# Mutating a minibinder against a phage HTH merR-type domain protein

Our target was the HTH merR-type domain-containing protein from an uncultured Caudovirales phage.

Target sequence: MSESDPVDRLLSELDEYYPGSKKKRRPLNPQARKPKVKEEGTWDSKPQVKTLPNGNVVQLFSAGDFSLALGRPLVTVRLWERKGYIPRAPYRLKSPVVDGVKKPGWRMYSKAMVEATVVAFEARGLIEAPRIDWNRHSDLSIELMETWKKIHSQETN

Starting minibinder: GKYEELDSDNVERVSSKELWKVAKKFAKRFGFKKLLFAILNDDDDIDEYILLTKYDKKKGKDIYFVIFDDEGDIEVEEIDERLFKKLEKLAKKQ

This is the structural model for those sequences.
């Protein structure tokens, strides 16, 4: 018996969460919950451990893990990266080919980068803020660029 | 470069075809009639999102969703109007 179509599996799970479902709903949208820092060990429970070319071993986390650490939807964090409010991911896993099309590899962030970002957000009271006015926090963007550059250099030297 | 590329044996991504298939099935099942395919392109990357909206009679207001590929898993997230409009605006600039 073949495995279920991933689309059908997803739709089965969603029947519980969305309008028109007869089943009890559960929240699927992190934005619908109060933003808050998750317990330590939640966002960092499944590291990808990689050996870099220089021999250093680093723990890497996905964009999903990073967004969880910040208590934000992944698409929000991606928009911040695109807008230049936060640094771009310094690591990527190799780009796969899907149906003949090269897709971007996963964006990856080191544990130190995620932790430093959480600390910088905490220092400004931003972890639980429902949204960020980046015009009021241009110093945060500068701090993150400098901090991540230093961390990345330490990891890859 | 802008990033360090690392070997891995478990990088999964969802095709554009599969993403559209899920979004259309979601819309049909839950009564969404407005879908917008958004491509957010930057120099090294393409992010694909499908934006959905409808009026929700139980809540008495419009509701907004985004469907996207999260590292090989298709995610469906309800988002607020402000985020939806930001995504929509950025998509139209492409």
């Amino acid at each position: 018996m073949s495995e279920s179509d991933p689309v059908d599996r997803l739709l089965s799970e969603l029947d519980e969460y969305y309008p028109g479902s007869k089943k009890k709903r559960r929240p699927l949208n992190p934005q619908a919950r109060k933003p808050k820092v998750k317990e330590e060990g939640t966002w960092d429970s499944k590291p990808q451990v990689k050996t870099l070319p220089n021999g250093n071993v680093v723990q890497l986390f996905s964009a999903g893990d990073f967004s969880l650490a910040l208590g934000r939807p992944l698409v929000t964090v991606r928009l911040w990266e695109r807008k230049g409010y936060i640094p771009r991911a310094p690591y990527r896993l190799k780009s796969p080919v899907v149906d003949g099309v090269k897709k971007p590899g996963w964006r990856m962030y080191s544990k130190a980068m995620v932790e430093a970002t959480v600390v910088a957000f905490e220092a400004r009271g931003l972890i639980e803020a429902p949204r960020i006015d980046w015009n009021r926090h241009s110093d945060l963007s500068i701090e993150l660029m400098e901090t991540w550059k230093k961390i990345h250099s330490q990891e890859t030297n | 470069g802008k990033y360090e590329e690392l070997d891995s044996d478990n990088v999964e991504r969802v095709s554009s075809k599969e993403l559209w298939k899920v979004a259309k099935k979601f819309a049909k099942r839950f009564g969404f009639k407005k879908l917008l395919f958004a491509i957010l392109n930057d120099d090294d990357d393409i992010d694909e999102y499908i934006l959905l909206t409808k009026y929700d009679k139980k809540k008495g207001k419009d509701i907004y969703f985004v469907i996207f590929d999260d590292e090989g898993d298709i995610e469906v997230e309800e988002i607020d109007e402000r985020l939806f409009k930001k995504l929509e605006k950025l998509a139209k600039k492409q």

Every structure and outcome you will meet here was predicted by computer, not measured.

## D70N

We began with D70N. The binder's Asp70 only grazed target Gly64 and Leu74. With this mutation made, predicted binding was better, and the variant became the incumbent. Asn70 stayed just as peripheral, but the binder shifted, bringing its Arg29 against target Tyr17. The local contacts did not explain the gain.

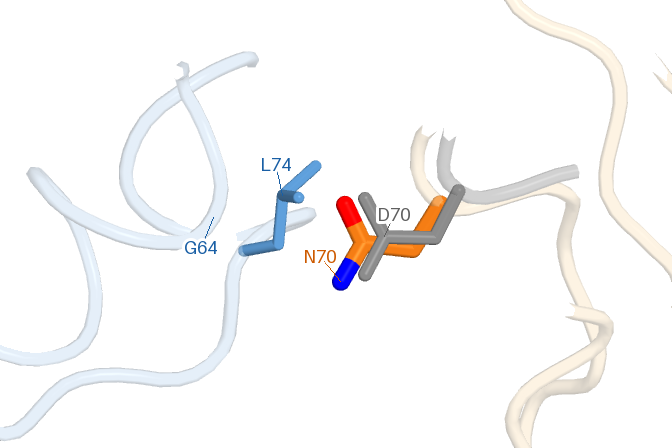
D70N beside target Gly64 and Leu74, with the old side chain gray, the new one orange and target residues blue. Here and below, any dashes link polar atoms that lie close in one sampled model; a bond that most other predictions lack is treated as absent in the text.

## E4I

Consider E4I. Binder Glu4 made backbone hydrogen bonds with target Pro90 and Arg92 and leaned on Tyr91. Predicted affinity rose, and the mutation was kept. Ile4 preserved those contacts and added target Pro53 and Thr156, probably because a branched hydrophobic side chain suited both the strand and its surroundings.

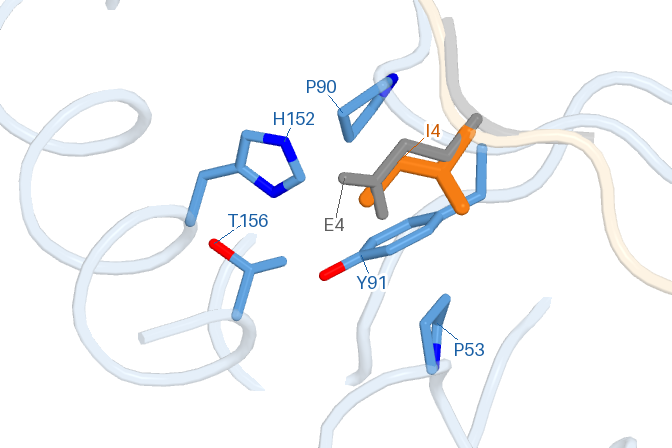
E4I among target Pro53, Pro90, Tyr91 and Thr156.

## E12Y

Binder Glu12 made a backbone hydrogen bond to target Trp106. From what the model said, E12Y likely diminished binding, and it was dropped. Tyr12 kept that bond and added nothing locally. The pose shifted, perhaps to accommodate the ring.

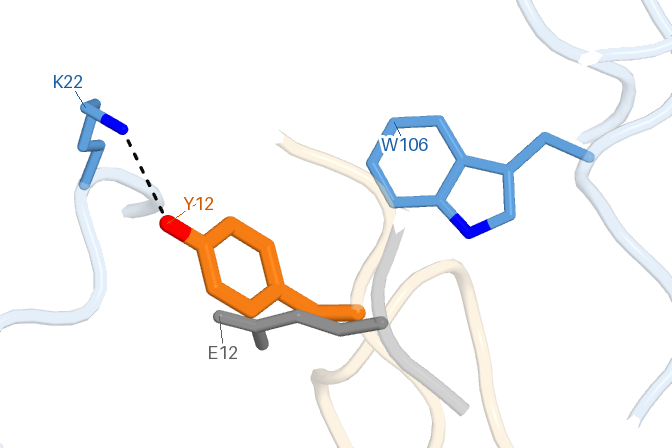
E12Y with target Lys22 and Trp106.

## I46Y and E77Q

Binder Ile46 brushed target Pro104, while binder Glu77 rested on target Pro73. The takeaway for I46Y with E77Q: predicted binding improved, and both were carried forward. Tyr46 settled against Pro104, Gln77 stayed on Pro73, and binder Asp43 gained a salt bridge to target Arg88. Aromatic rings often sit well on prolines, but neither mutation was tested alone.

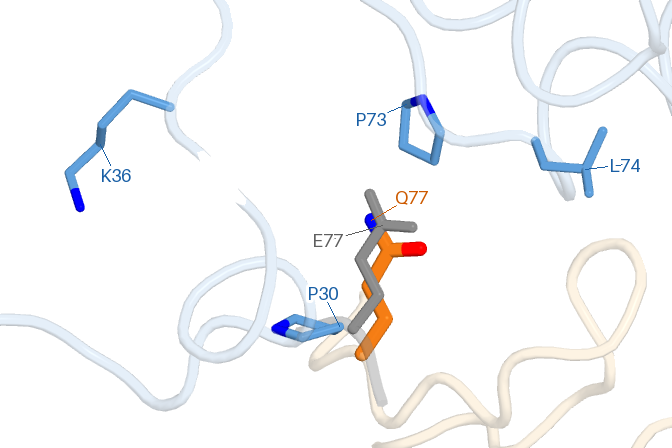
E77Q near target Pro73 and Leu74.

## Y46L and E78D

Binder Tyr46 lay on target Pro104, and binder Glu78 skimmed target Pro27 and Leu28. In the predictions, Y46L with E78D appeared to compromise binding, so the incumbent stayed. Leu46 hardly reached the proline, Asp78 had no lasting partner, and the bridge from binder Asp43 disappeared. Losing the ring was one plausible cause.

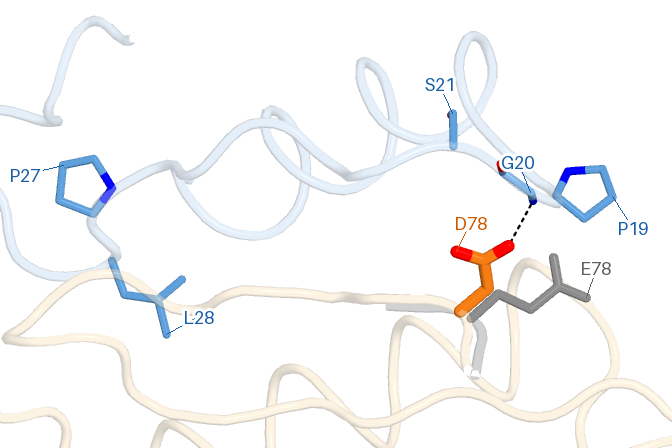
E78D with target Pro27 and Leu28.

## K21R, N70D and Q77E

Binder Lys21 grazed target Asp5, while binder Asn70 and Gln77 touched target Leu74 and Pro73, respectively. The K21R, N70D, Q77E variant was predicted to bind less avidly than the incumbent and was set aside. Yet Arg21 formed a salt bridge with target Asp5, and Asp70 with target Lys38, while Glu77 kept its contact. Undoing earlier mutations may have cost more than the bridges repaid.

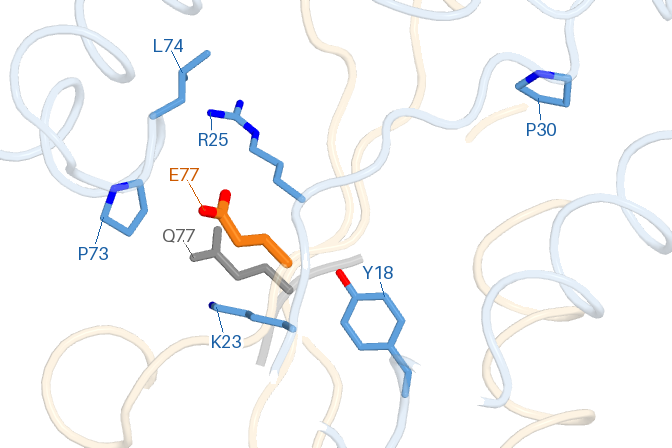
Q77E near target Pro73 and Leu74.

## S15N and L40P

Binder Ser15 touched target Asp99, and binder Leu40 made a backbone hydrogen bond to target Arg82. With S15N and L40P made, expected binding was far poorer, and neither was kept. Asn15 met target Val98 and hydrogen-bonded to Asp99, but Pro40 lost contact, and binder Asp42 lost its bridges to target Arg78 and Arg88. Proline, lacking an amide hydrogen, may have distorted the strand.

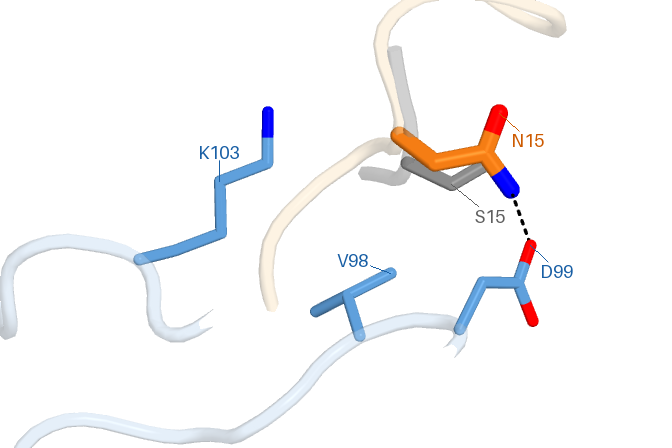
S15N with target Val98, Asp99 and Lys103.

## Y3I, Y46H and R82I

Now consider Y3I, Y46H and R82I. Binder Tyr3 covered target Pro90, Tyr91 and Arg92, binder Tyr46 met Pro104, and binder Arg82 sat against the like-charged target Arg131. Modelled affinity fell sharply, leaving the incumbent in place. His46 and Ile82 kept their partners, but Ile3 only skimmed its patch. That lost packing may have outweighed any relief from repulsion.

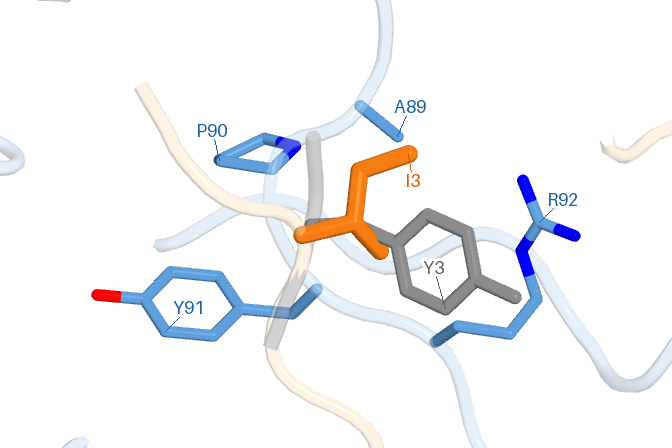
Y3I beside target Ala89, Pro90, Tyr91 and Arg92.

## E71F

Binder Glu71 hydrogen-bonded to target Ser62 and the backbone of Ala63 and Gly64, and touched Trp106. According to the model, E71F likely had little effect on binding, and the incumbent stood. Phe71 nestled among target Gln48, Ser62, Leu93, Trp106 and Met108 as the pose shifted. New packing seemed roughly to repay the lost hydrogen bonds.

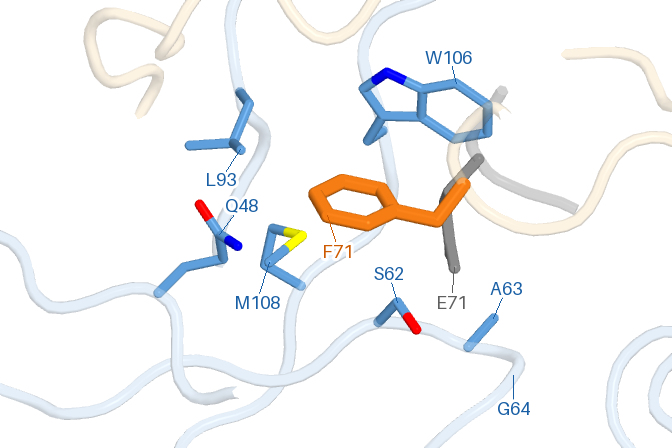
E71F among target Ser62, Leu93, Trp106 and Met108.

## E12K, L40I and L83F

Binder Glu12 and Leu40 made backbone hydrogen bonds to target Trp106 and Arg82, respectively, and binder Leu83 touched target Val75 and Leu79. Here was the takeaway for E12K, L40I and L83F: computed binding improved, giving a new incumbent. Lys12 kept its bond, Ile40 leaned on Arg82 instead of bonding to it, and Phe83 also reached target Thr76. Fuller packing against that helix may have helped, though the credit could not be divided.

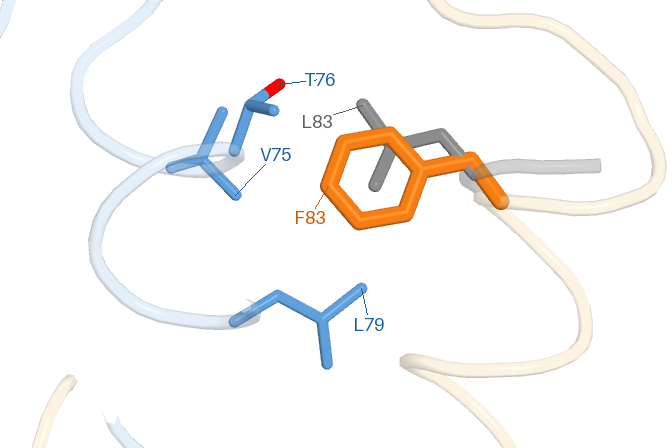
L83F with target Val75, Thr76 and Leu79.

## F65L, E71F and F83V

Binder Phe65 touched target Tyr18, binder Glu71 held its hydrogen bonds around target Ser62, and binder Phe83 covered target Val75, Thr76 and Leu79. Per the predictions, F65L, E71F and F83V together appeared to boost binding, and all were carried forward. Phe71 again occupied the patch by target Trp106, while Leu65 lost steady contact and Val83 kept very little. Since E71F alone had been neutral on an earlier incumbent, the contacts offered no clear explanation.

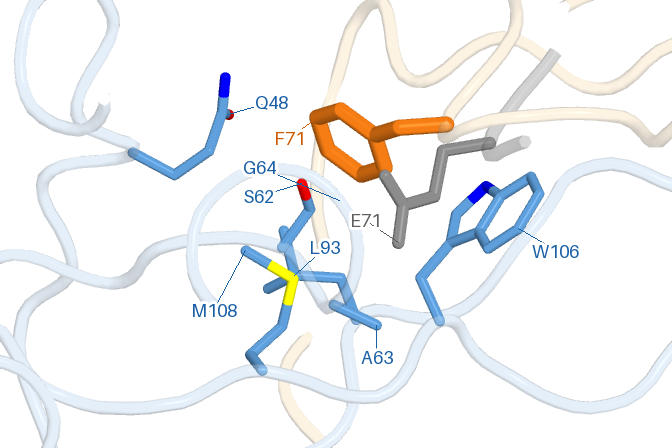
E71F with target Gln48, Ser62, Leu93, Trp106 and Met108.

## N70S, F71W and L87D

Binder Asn70 brushed target Ser62, Gly64 and Leu74, binder Phe71 filled its patch, and binder Leu87 rested on target Val75 and Leu79. The N70S, F71W, L87D variant was predicted to bind far less avidly than the incumbent and was discarded. Trp71 kept the same partners and Ser70 grazed target Trp106, but Asp87 scarcely reached Val75. Putting a charge against a hydrophobic surface was a likely contributor.

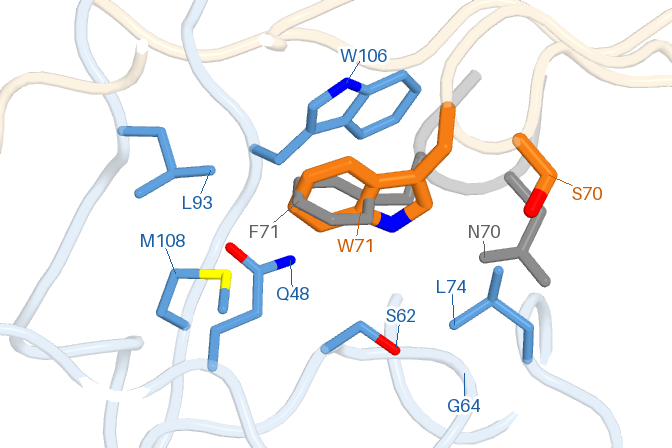
F71W and N70S near target Ser62, Leu74, Leu93 and Trp106.

## S15K and I79F

Binder Ser15 touched target Val98 and hydrogen-bonded to Asp99, and binder Ile79 lay against target Pro73. Once S15K and I79F were made, predicted binding was much poorer, so neither survived. The model could not place this binder reliably, leaving no contacts from which to infer a cause.

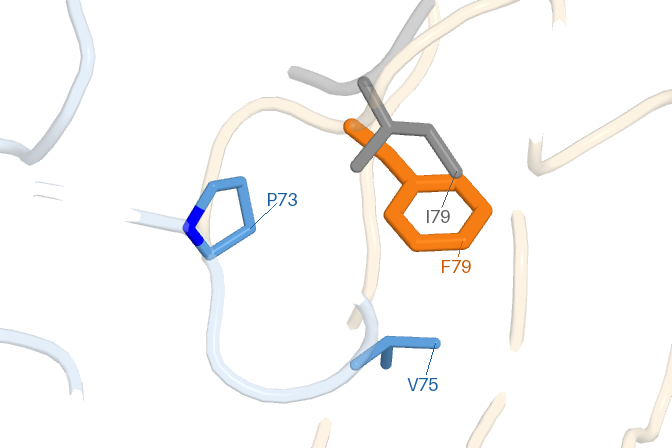
I79F with target Pro73 and Val75.

## R29L, Y46P and D80L

Consider R29L, Y46P and D80L. Binder Arg29 touched target Leu11 and formed a salt bridge with Asp15, while binder Tyr46 sat on target Pro104 and binder Asp80 grazed Arg131. Predicted affinity dropped steeply, and the incumbent remained. Neither new leucine held a contact. Pro46 gained backbone hydrogen bonds to target Arg92 and Arg107, but the pose moved. The lost bridge and a proline within a strand could both have hurt.

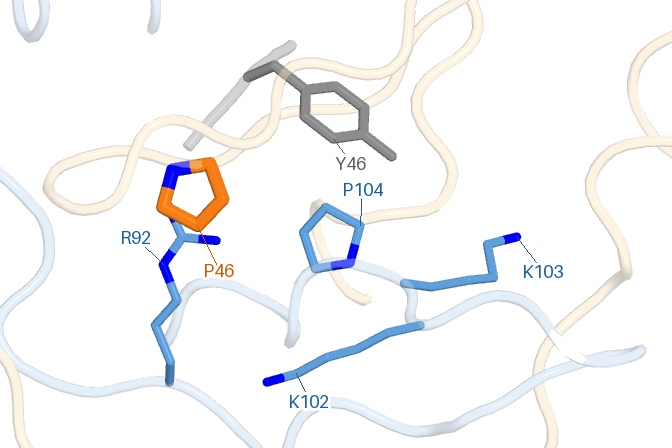
Y46P near target Arg92, Lys103 and Pro104.

## L6F, D7E and E75I

Binder Leu6 touched target Lys50, Leu52 and Leu93 and paired its backbone with Arg92 and Lys94. Binder Asp7 bridged to that same Lys94, and binder Glu75 had no steady partner. From what the model said, L6F, D7E and E75I likely diminished binding greatly, and they were dropped. Phe6 added target Leu60 and Tyr91, Glu7 kept the bridge, and Ile75 stayed unengaged. However, binder Ile4 lost target Thr156 and binder Ser8 lost its bond to Lys50, so extra bulk may have displaced the neighbors.

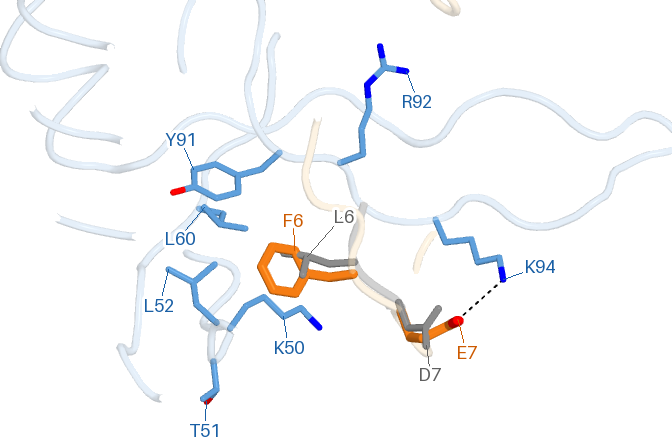
L6F and D7E among target Lys50, Leu52, Tyr91 and Lys94.

## K17R and F26M

Binder Lys17 skimmed target Asp99, and binder Phe26 pressed on target Leu14 and Tyr18. The takeaway for K17R with F26M: predicted binding deteriorated, and this round left the incumbent unchanged. Arg17 bridged to Asp99, but binder Ser15 stopped packing there, and Met26 exchanged target Tyr18 for Leu11. The aromatic contact may have been worth more than the new bridge.

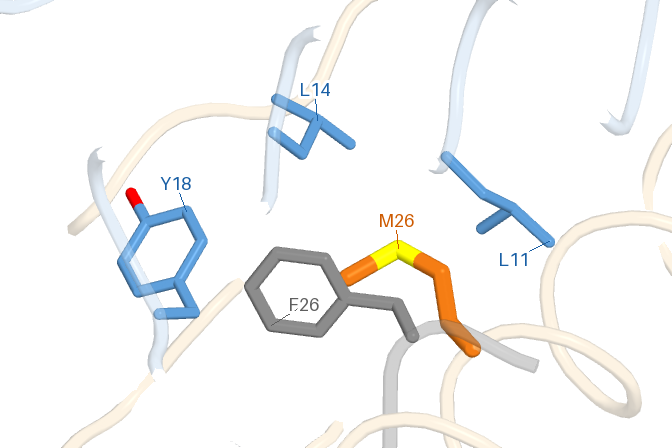
F26M with target Leu11, Leu14 and Tyr18.

## The resulting design and what the target wanted

The best design came from the F65L, E71F and F83V round and was predicted to bind far better than the start. Altogether it carried E4I, E12K, L40I, I46Y, F65L, D70N, E71F, E77Q and L83V.

Final sequence: GKYIELDSDNVKRVSSKELWKVAKKFAKRFGFKKLLFAIINDDDDYDEYILLTKYDKKKGKDIYLVIFDNFGDIEVQEIDERVFKKLEKLAKKQ

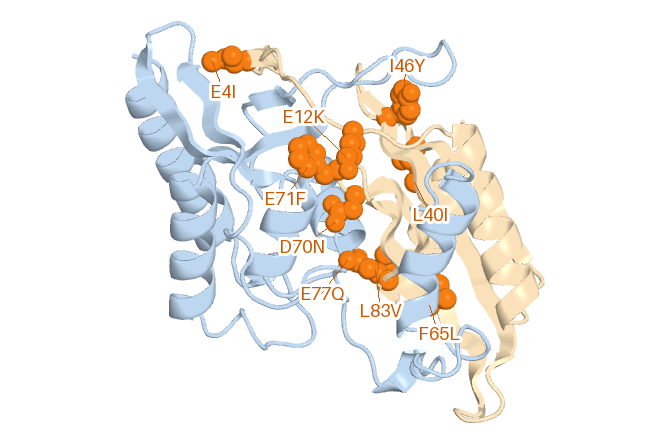
The final complex, with the target pale blue, the binder pale orange and side chains that differ from the start as orange spheres.

So what did the predictions favor? They favored a binder strand paired with target Pro90 through Lys94, carrying an aromatic residue at position 3 and aliphatic ones at 4 and 6. The leading designs retained acids at binder positions 42, 43, 45, 47 and 48, facing target Arg78, Arg82, Arg88, Arg92, Lys103 and Arg107. They also retained binder Phe26 and Arg29 around target Leu14 and Asp15, and binder Leu87 on target Val75 and Leu79.

Elsewhere on the binder, the predictions favored neutral asparagine at 70 and, alongside other changes, tyrosine at 46, glutamine at 77 and phenylalanine at 71. They disfavored tyrosine at 12. More tentatively, because these mutations came in groups, they argued against prolines in strands, a charge at 87, and extra bulk at 6 or 15. And a new salt bridge was no guarantee of better predicted binding.